# Nanobody design review: Enterocin A Immunity

Target, Enterocin A Immunity: MLFTKNRKKRDEYYQQIDRIYNNDSIIISSKLREELLTSAKGLQKGDQISYLAFKLYPFVCDEVLKNKSDELISFKKYLEKTRWKYYWGSVVRA

Starting nanobody, numbered sequentially along the chain: QLQLVESGGGLVQAGGSLRLSCTASGRTFYMGWFRQGPGKEREFVALISGNGGSTYYADSVKGRFTISRDNAKNTLYLQMNSLKSEDTAVYYCAAEERAPLGKPPKTYWGKGTRVTVSS

This is the structural model for those sequences.
């Protein structure tokens, strides 16, 4: 049960990154492409999804400022929600 | 291995137009044009997204060159208008093959097609 629940969340995160990385209709910056690959590597190493989303979020925000595609805006919203667990955890521990 | 074959290069007078083509042996993701002038390093010219929905141009060619693609024919185009002597170069087609997330994408290059712009 624990592994199955984790797998579903990890599969969703991978699919969200892949949808942006391989999107046929947009061009994204080299910096964002590098950060998406880094996030995917972190996922494979078992890093927390909320931590990965927290790290990736600023780069997606910067990209949205340059290119306001619906796909990037939707991804930004997904990351914003997904990173909340890590953000609140950091505030509480501090 | 993805193969790319350019065509359409030649001699043209300044102010003229030329259309380059590049046929790929399979499906591609990003595609682009680069060029190398005499005694210069290869430089970026134009880039197009997988379905053609987005394009990006070097400042030196904006408003004069148009990149497009026809995915049914696996073919990339570069329409070059208002040609200048500084556009003289060997033009290279480049394409990415799709790669799984987690692997760096591989870029493939054509052999190039020569464009000479005379005054």
């Amino acid at each position: 049960m624990l592994f199955t629940k984790n797998r579903k969340k990890r599969d969703e995160y991978y699919q969200q990154i892949d949808r942006i990385y391989n999107n046929d209709s947009i061009i994204i910056s080299s910096k964002l492409r590098e950060e998406l690959l880094t996030s995917a590597k972190g996922l494979q190493k078992g890093d927390q999804i909320s931590y990965l989303a927290f790290k990736l979020y600023p780069f997606v925000c910067d990209e949205v400022l340059k290119n306001k595609s619906d796909e990037l805006i939707s991804f930004k919203k997904y990351l914003e929600k997904t990173r909340w667990k890590y953000y609140w955890g950091s505030v509480v521990r501090a | 291995q993805l193969q790319l074959v350019e065509s359409g290069g030649g001699l043209v007078q300044a102010g003229g137009s030329l259309r380059l083509s590049c046929t790929a042996s399979g499906r591609t993701f990003y595609m682009g044009w680069f060029r190398q002038g005499p005694g210069k390093e290869r430089e970026f010219v134009a880039l197009i997204s997988g379905n053609g929905g987005s394009t990006y141009y070097a400042d030196s060619v904006k408003g004069r060159f148009t990149i497009s693609r026809d995915n049914a024919k696996n073919t990339l185009y570069l329409q070059m208008n208002s040609l200048k002597s500084e556009d003289t170069a060997v033009y290279y087609c480049a394409a990415e093959e799709r790669a799984p997330l987690g692997k760096p994408p591989k870029t493939y290059w054509g052999k190039g097609t020569r464009v000479t712009v005379s005054s």

All structures and binding outcomes here are computed, and none has been measured.

## 1. S49->T

For S49->T, the predicted outcome is a large loss of affinity. Binder S49, at the start of CDR2, hydrogen-bonds to the backbone of target D24 and lies against S25, I26 and I27. The mutant has no reliable pose, and threonine's extra methyl may crowd this target loop. The starting nanobody remains the working design.

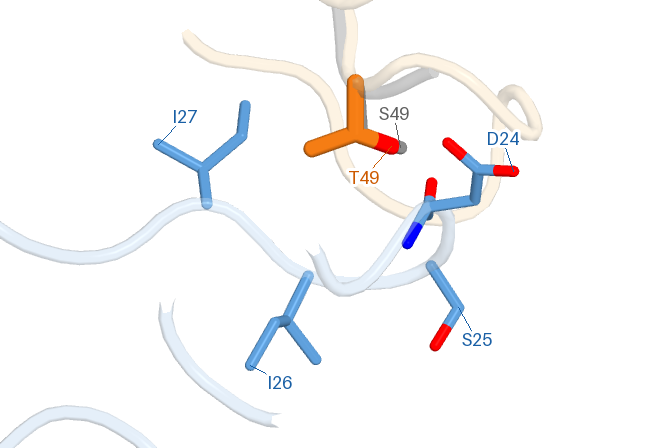
S49->T overlaid on the earlier pose, with the old side chain gray, the new one orange and target D24 to I27 blue. Each close-up shows one of several predicted models, with close polar atoms joined by dashes; the discussion ignores those that don't recur across predictions.

## 2. R98->S

Modelling R98->S suggests much poorer binding. In CDR3, binder R98 forms a salt bridge with target D24. Serine has neither the charge nor the reach to replace it, which may explain why the mutant cannot be placed with confidence. R98 stays.

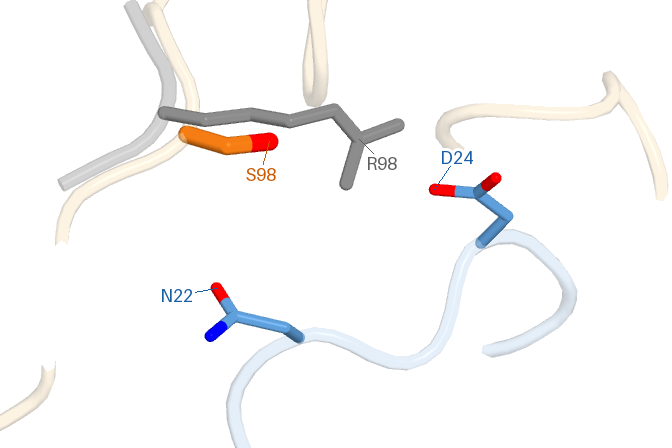
R98->S beside target N22 and D24.

## 3. F29->P

Against the working design, F29->P sharply lowers predicted affinity. Binder F29, in CDR1, rests on target N22 and N23, where a helix gives way to a loop. Proline removes the aromatic ring and constrains the backbone, and either could account for the uncertain pose. The mutation is dropped.

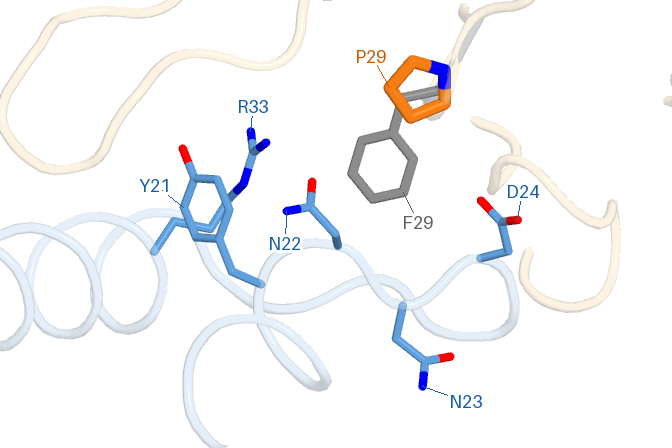
F29->P overlaid on the earlier pose, near target Y21 to D24 and R33.

## 4. S49->R

S49->R is expected to make the nanobody bind far worse. A long, charged side chain replaces the small hydrogen-bond donor facing target D24, and no dependable pose emerges. Together with the threonine result, this suggests that there is little spare room here. Serine is kept.

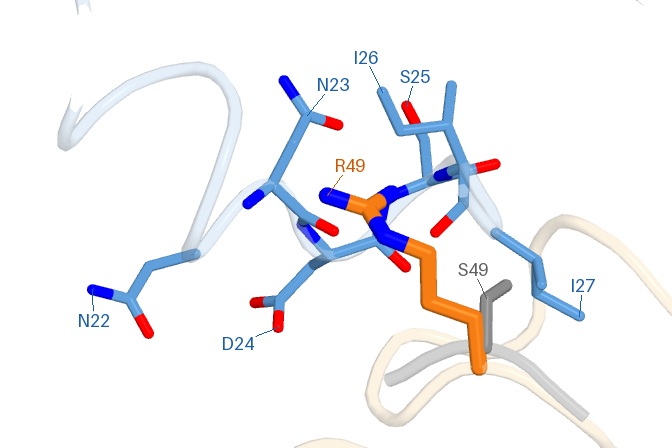
S49->R overlaid on the earlier pose, with target N22 to I27.

## 5. S54->L

Compared with the working design, the S54->L mutant shows a large predicted loss of affinity. Binder S54, in CDR2, hydrogen-bonds to the backbone of target S25 and contacts I26 and I27. Leucine might seem suited to those isoleucines, but the mutant has no settled pose, perhaps because it trades a hydroxyl for bulk. S54 stays.

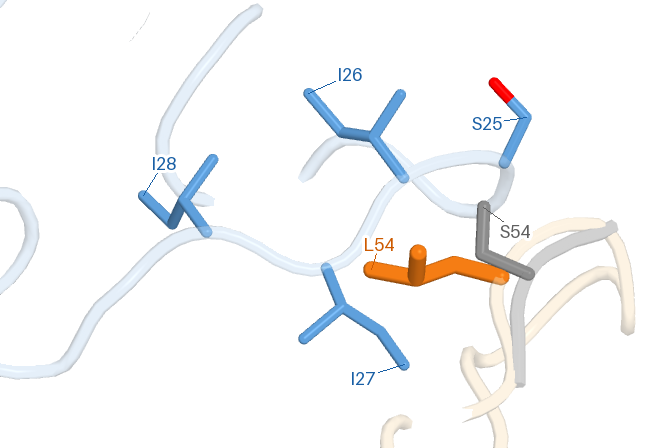
S54->L overlaid on the earlier pose, with target S25 to I28.

## 6. F29->S

F29->S is predicted to leave the nanobody much less able to bind. Serine probably cannot cover target N22 and N23 as the phenyl ring does, though the mutant's placement is too uncertain to show its contacts. The working design is unchanged.

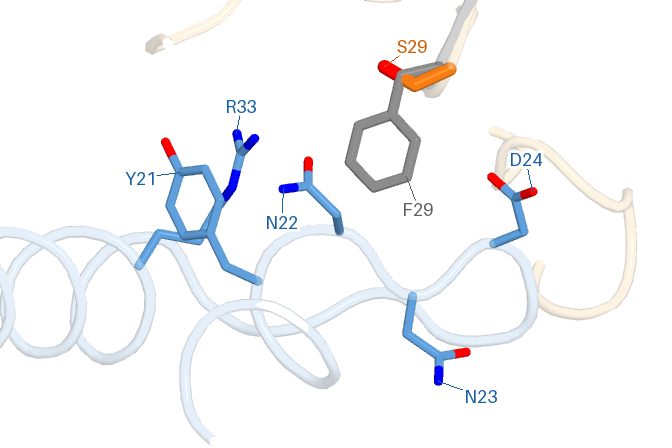
F29->S overlaid on the earlier pose, near target Y21 to D24 and R33.

## 7. G53->R and E97->R

For G53->R with E97->R, the predicted outcome is a gain of affinity. In CDR2, binder G53 only grazes target S25, whereas arginine has a side chain to lay against it. Binder N51 also gains a hydrogen bond to target S25, while binder S49 loses its packing against target I27.

Position 97, in CDR3, makes no lasting target contact before or after, so any effect of its charge reversal is presumably indirect. Neither mutation is tested alone, and both enter the working design.

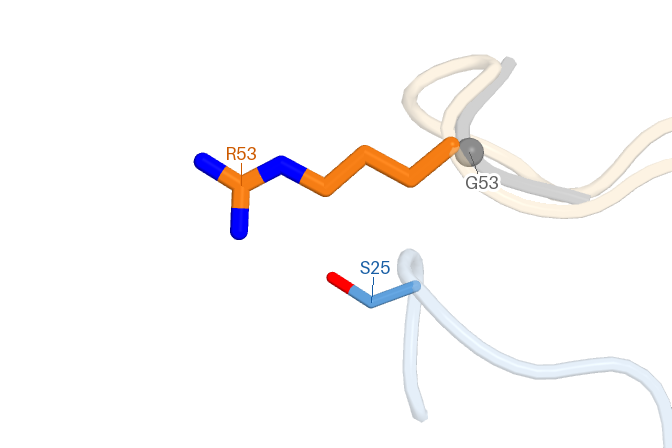
G53->R beside target S25.

## 8. Y30->M

Modelling Y30->M suggests far poorer binding. Binder Y30, in CDR1, hydrogen-bonds to the backbone of target I26 and I28 and leans on I27 and R33. Methionine is hydrophobic but lacks the ring and hydroxyl, a plausible reason why no convincing pose is found. Y30 is retained.

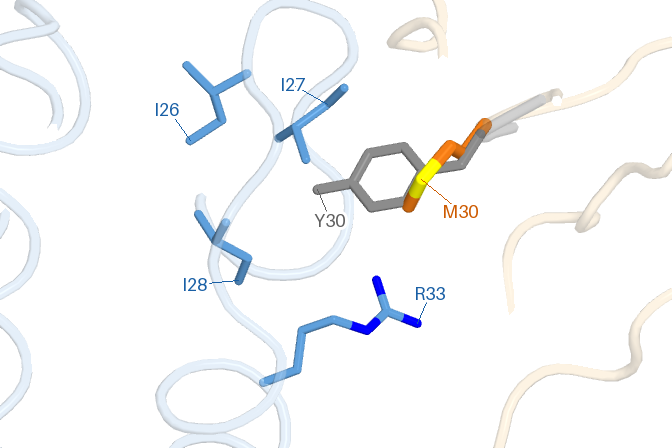
Y30->M with target I26, I27, I28 and R33.

## 9. F29->Y and Y30->E

Relative to the working design, F29->Y with Y30->E greatly lowers predicted affinity. The original rings cover target N22, N23, I27 and R33. Glutamate could in principle pair with target R33, but the mutant gives no reliable pose to support that idea. The two effects cannot be separated here, and neither mutation is kept.

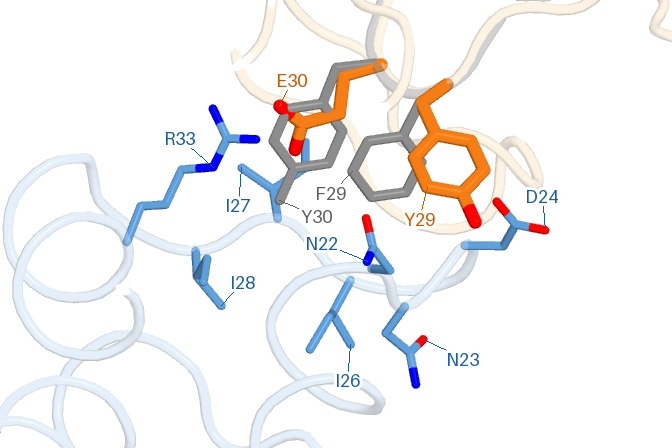
F29->Y and Y30->E with target N22 to D24, I26 to I28 and R33.

## 10. F29->L

F29->L is expected to make the working design bind much worse. Leucine keeps a hydrophobic group at the position facing target N22 and N23, but it is branched rather than flat. In this background that swap leaves the pose unresolved, so no new contacts explain the loss. F29 stays.

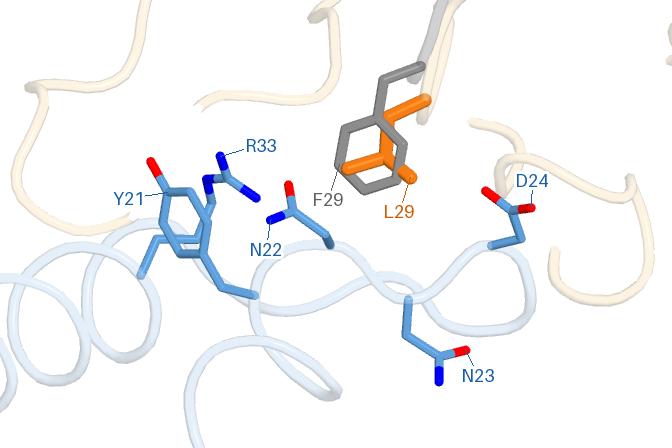
F29->L near target Y21 to D24 and R33.

## 11. F29->Y

Compared with the working design, the binder carrying F29->Y alone shows a large predicted loss of affinity. Its placement is uncertain, and the added hydroxyl may be hard to accommodate near target N22 and N23. This mutation could by itself account for mutant 9, although that does not show Y30->E to be harmless. It is set aside.

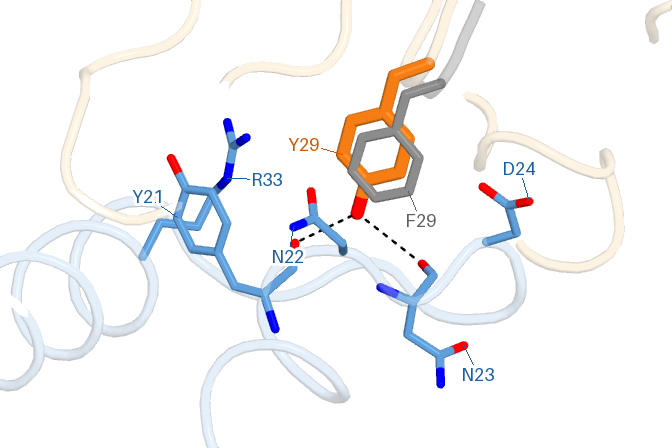
F29->Y near target Y21 to D24 and R33.

## 12. G102->P

G102->P is predicted to leave the nanobody better able to bind. Binder G102, in CDR3, only brushes target L37 and K41, while proline sits against the helical residues A40, K41 and Q44. Nearby, binder L101 regains a hydrogen bond from its backbone to target Y14 and adds contact with L37, and binder P105 meets target Y21.

Proline supplies nonpolar surface and may also stiffen the loop in a shape that suits these helices. It joins the working design.

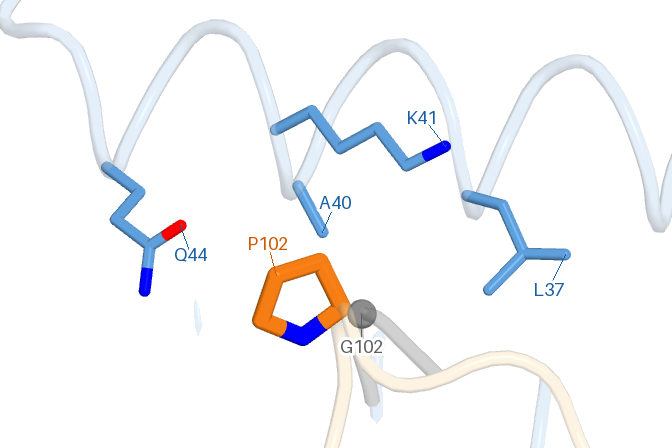
G102->P with target L37, A40, K41 and Q44.

## 13. S54->I and R98->G

For S54->I with R98->G, the predicted outcome is a large loss of affinity. Isoleucine removes the hydroxyl that bonds to the backbone of target S25. Glycine removes the side chain that pairs with target D24 and contacts N22. No trustworthy pose remains, and since other substitutions at each position fare badly alone, either could be responsible. Both are dropped.

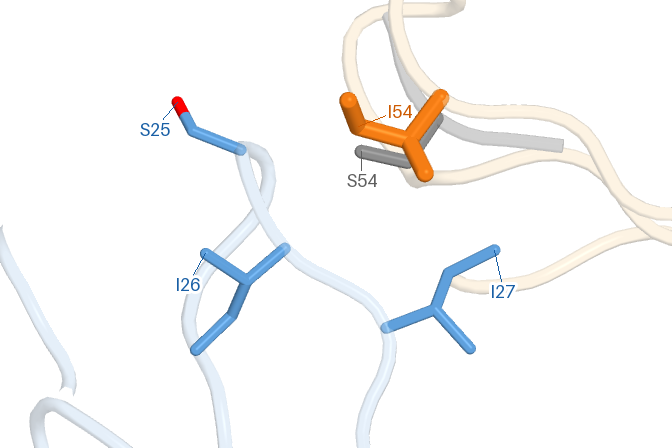
S54->I beside target S25, I26 and I27.

## 14. N51->P and A99->V

Modelling N51->P with A99->V suggests much poorer binding. Binder N51 makes a backbone-to-backbone hydrogen bond with target D24 and also bonds to S25. Proline has no backbone NH and could disrupt this pairing, while valine adds bulk where binder A99 just reaches target N22. The mutant's pose is unclear, the effects are not separated, and neither mutation is kept.

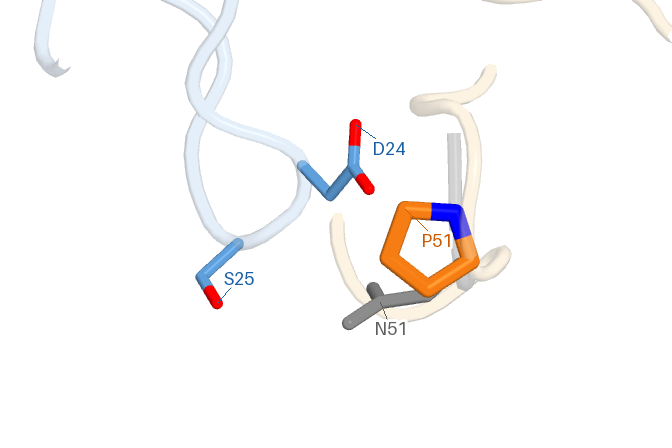
N51->P beside target D24 and S25.

## 15. F29->S

With the working design now carrying R53, R97 and P102, F29->S lowers predicted affinity. The packing against target N22 and N23 disappears, and serine makes no persistent contact in its place. The penalty is milder than in mutant 6, possibly because the other contacts now hold the binder better. F29 stays.

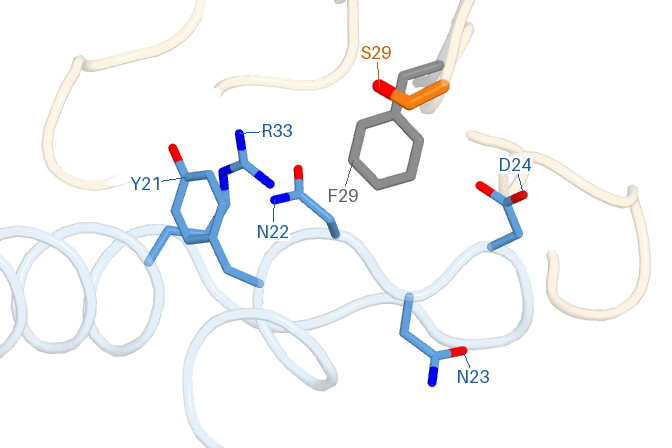
F29->S near target Y21 to D24 and R33.

## 16. F29->G and N51->S

F29->G with N51->S is expected to make the nanobody bind far worse. Glycine gives up the contacts with target N22 and N23. Binder S51 preserves the hydrogen bonds to target D24 and S25 and adds one to the D24 backbone, and binder R53 picks up packing against target S25. This points toward position 29 as the cause, without isolating it. Neither mutation is carried forward.

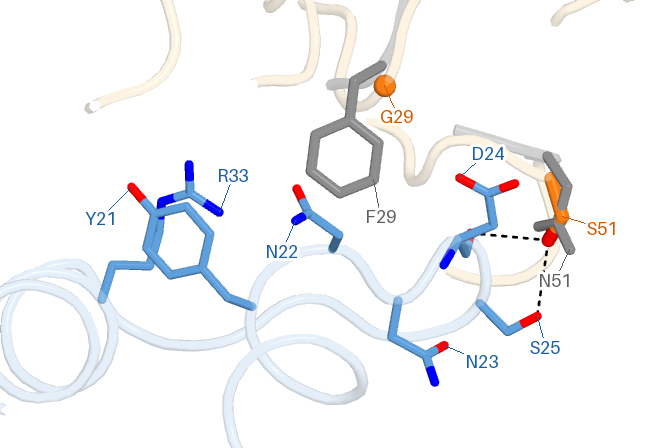
F29->G and N51->S with target Y21 to S25 and R33.

## 17. F29->L

Compared with the working design, the F29->L mutant shows a predicted gain in affinity. Leucine keeps contact with target N22 and exchanges N23 for D24. In CDR3, binder R98 gains a salt bridge to target D18, and binder A99 and P104 settle against target Y21 and L37, respectively. In return, binder Y30 loses its bond to the backbone of target I28 and its contact with R33, and binder S49 loses its bond to the target D24 backbone.

Only P102 distinguishes this sequence from mutant 10. A better-seated CDR3 may allow the interface to shift around leucine. The mutation is kept.

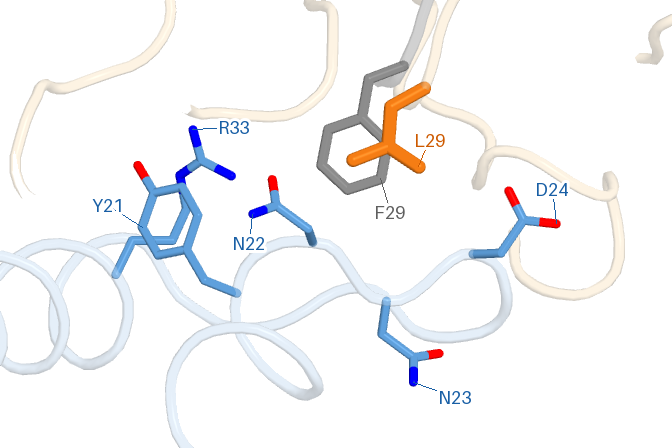
F29->L near target Y21 to D24 and R33.

## What this target wants from a binder

Mutant 17 is the best design overall, combining F29->L, G53->R, E97->R and G102->P. It is predicted to bind far better than the start, with a confidently modelled interface.

Final sequence: QLQLVESGGGLVQAGGSLRLSCTASGRTLYMGWFRQGPGKEREFVALISGNGRSTYYADSVKGRFTISRDNAKNTLYLQMNSLKSEDTAVYYCAAERRAPLPKPPKTYWGKGTRVTVSS

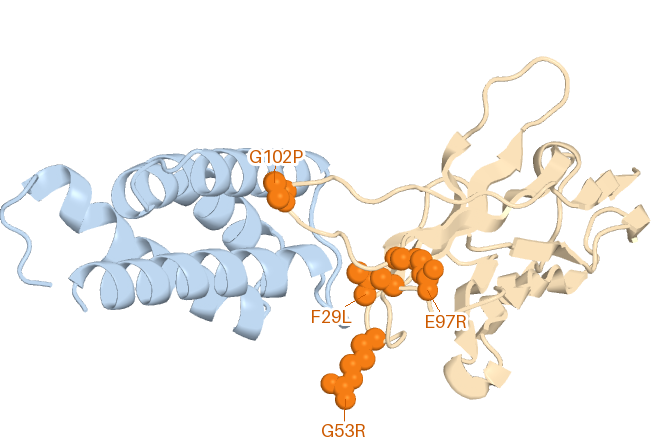
The final complex, with the target pale blue, the binder pale orange and side chains that differ from the start as orange spheres.

Along the target's D24 to I27 loop, the predictions favor backbone hydrogen bonds and a close fit. They support small serines at binder positions 49 and 54, backbone pairing through G50 and N51, and tyrosine at 30, which joins binder L47 in covering target I27. Arginines at binder 53 and 97 are supported only as a pair.

On the target helices, the predictions favor nonpolar CDR3 packing from A99, L101, P102, P104 and P105. Binder E96 and R98 add salt bridges to target R33 and D18. Binder position 29 does best with a sizeable hydrophobic side chain: phenylalanine, or leucine once P102 is present.

The predictions disfavor bulkier residues at binder 49 or 54, removal of Y30 or R98, and serine, proline or tyrosine at 29. Glycine at 29 and proline at 51 also look risky, though each is tested only alongside another mutation.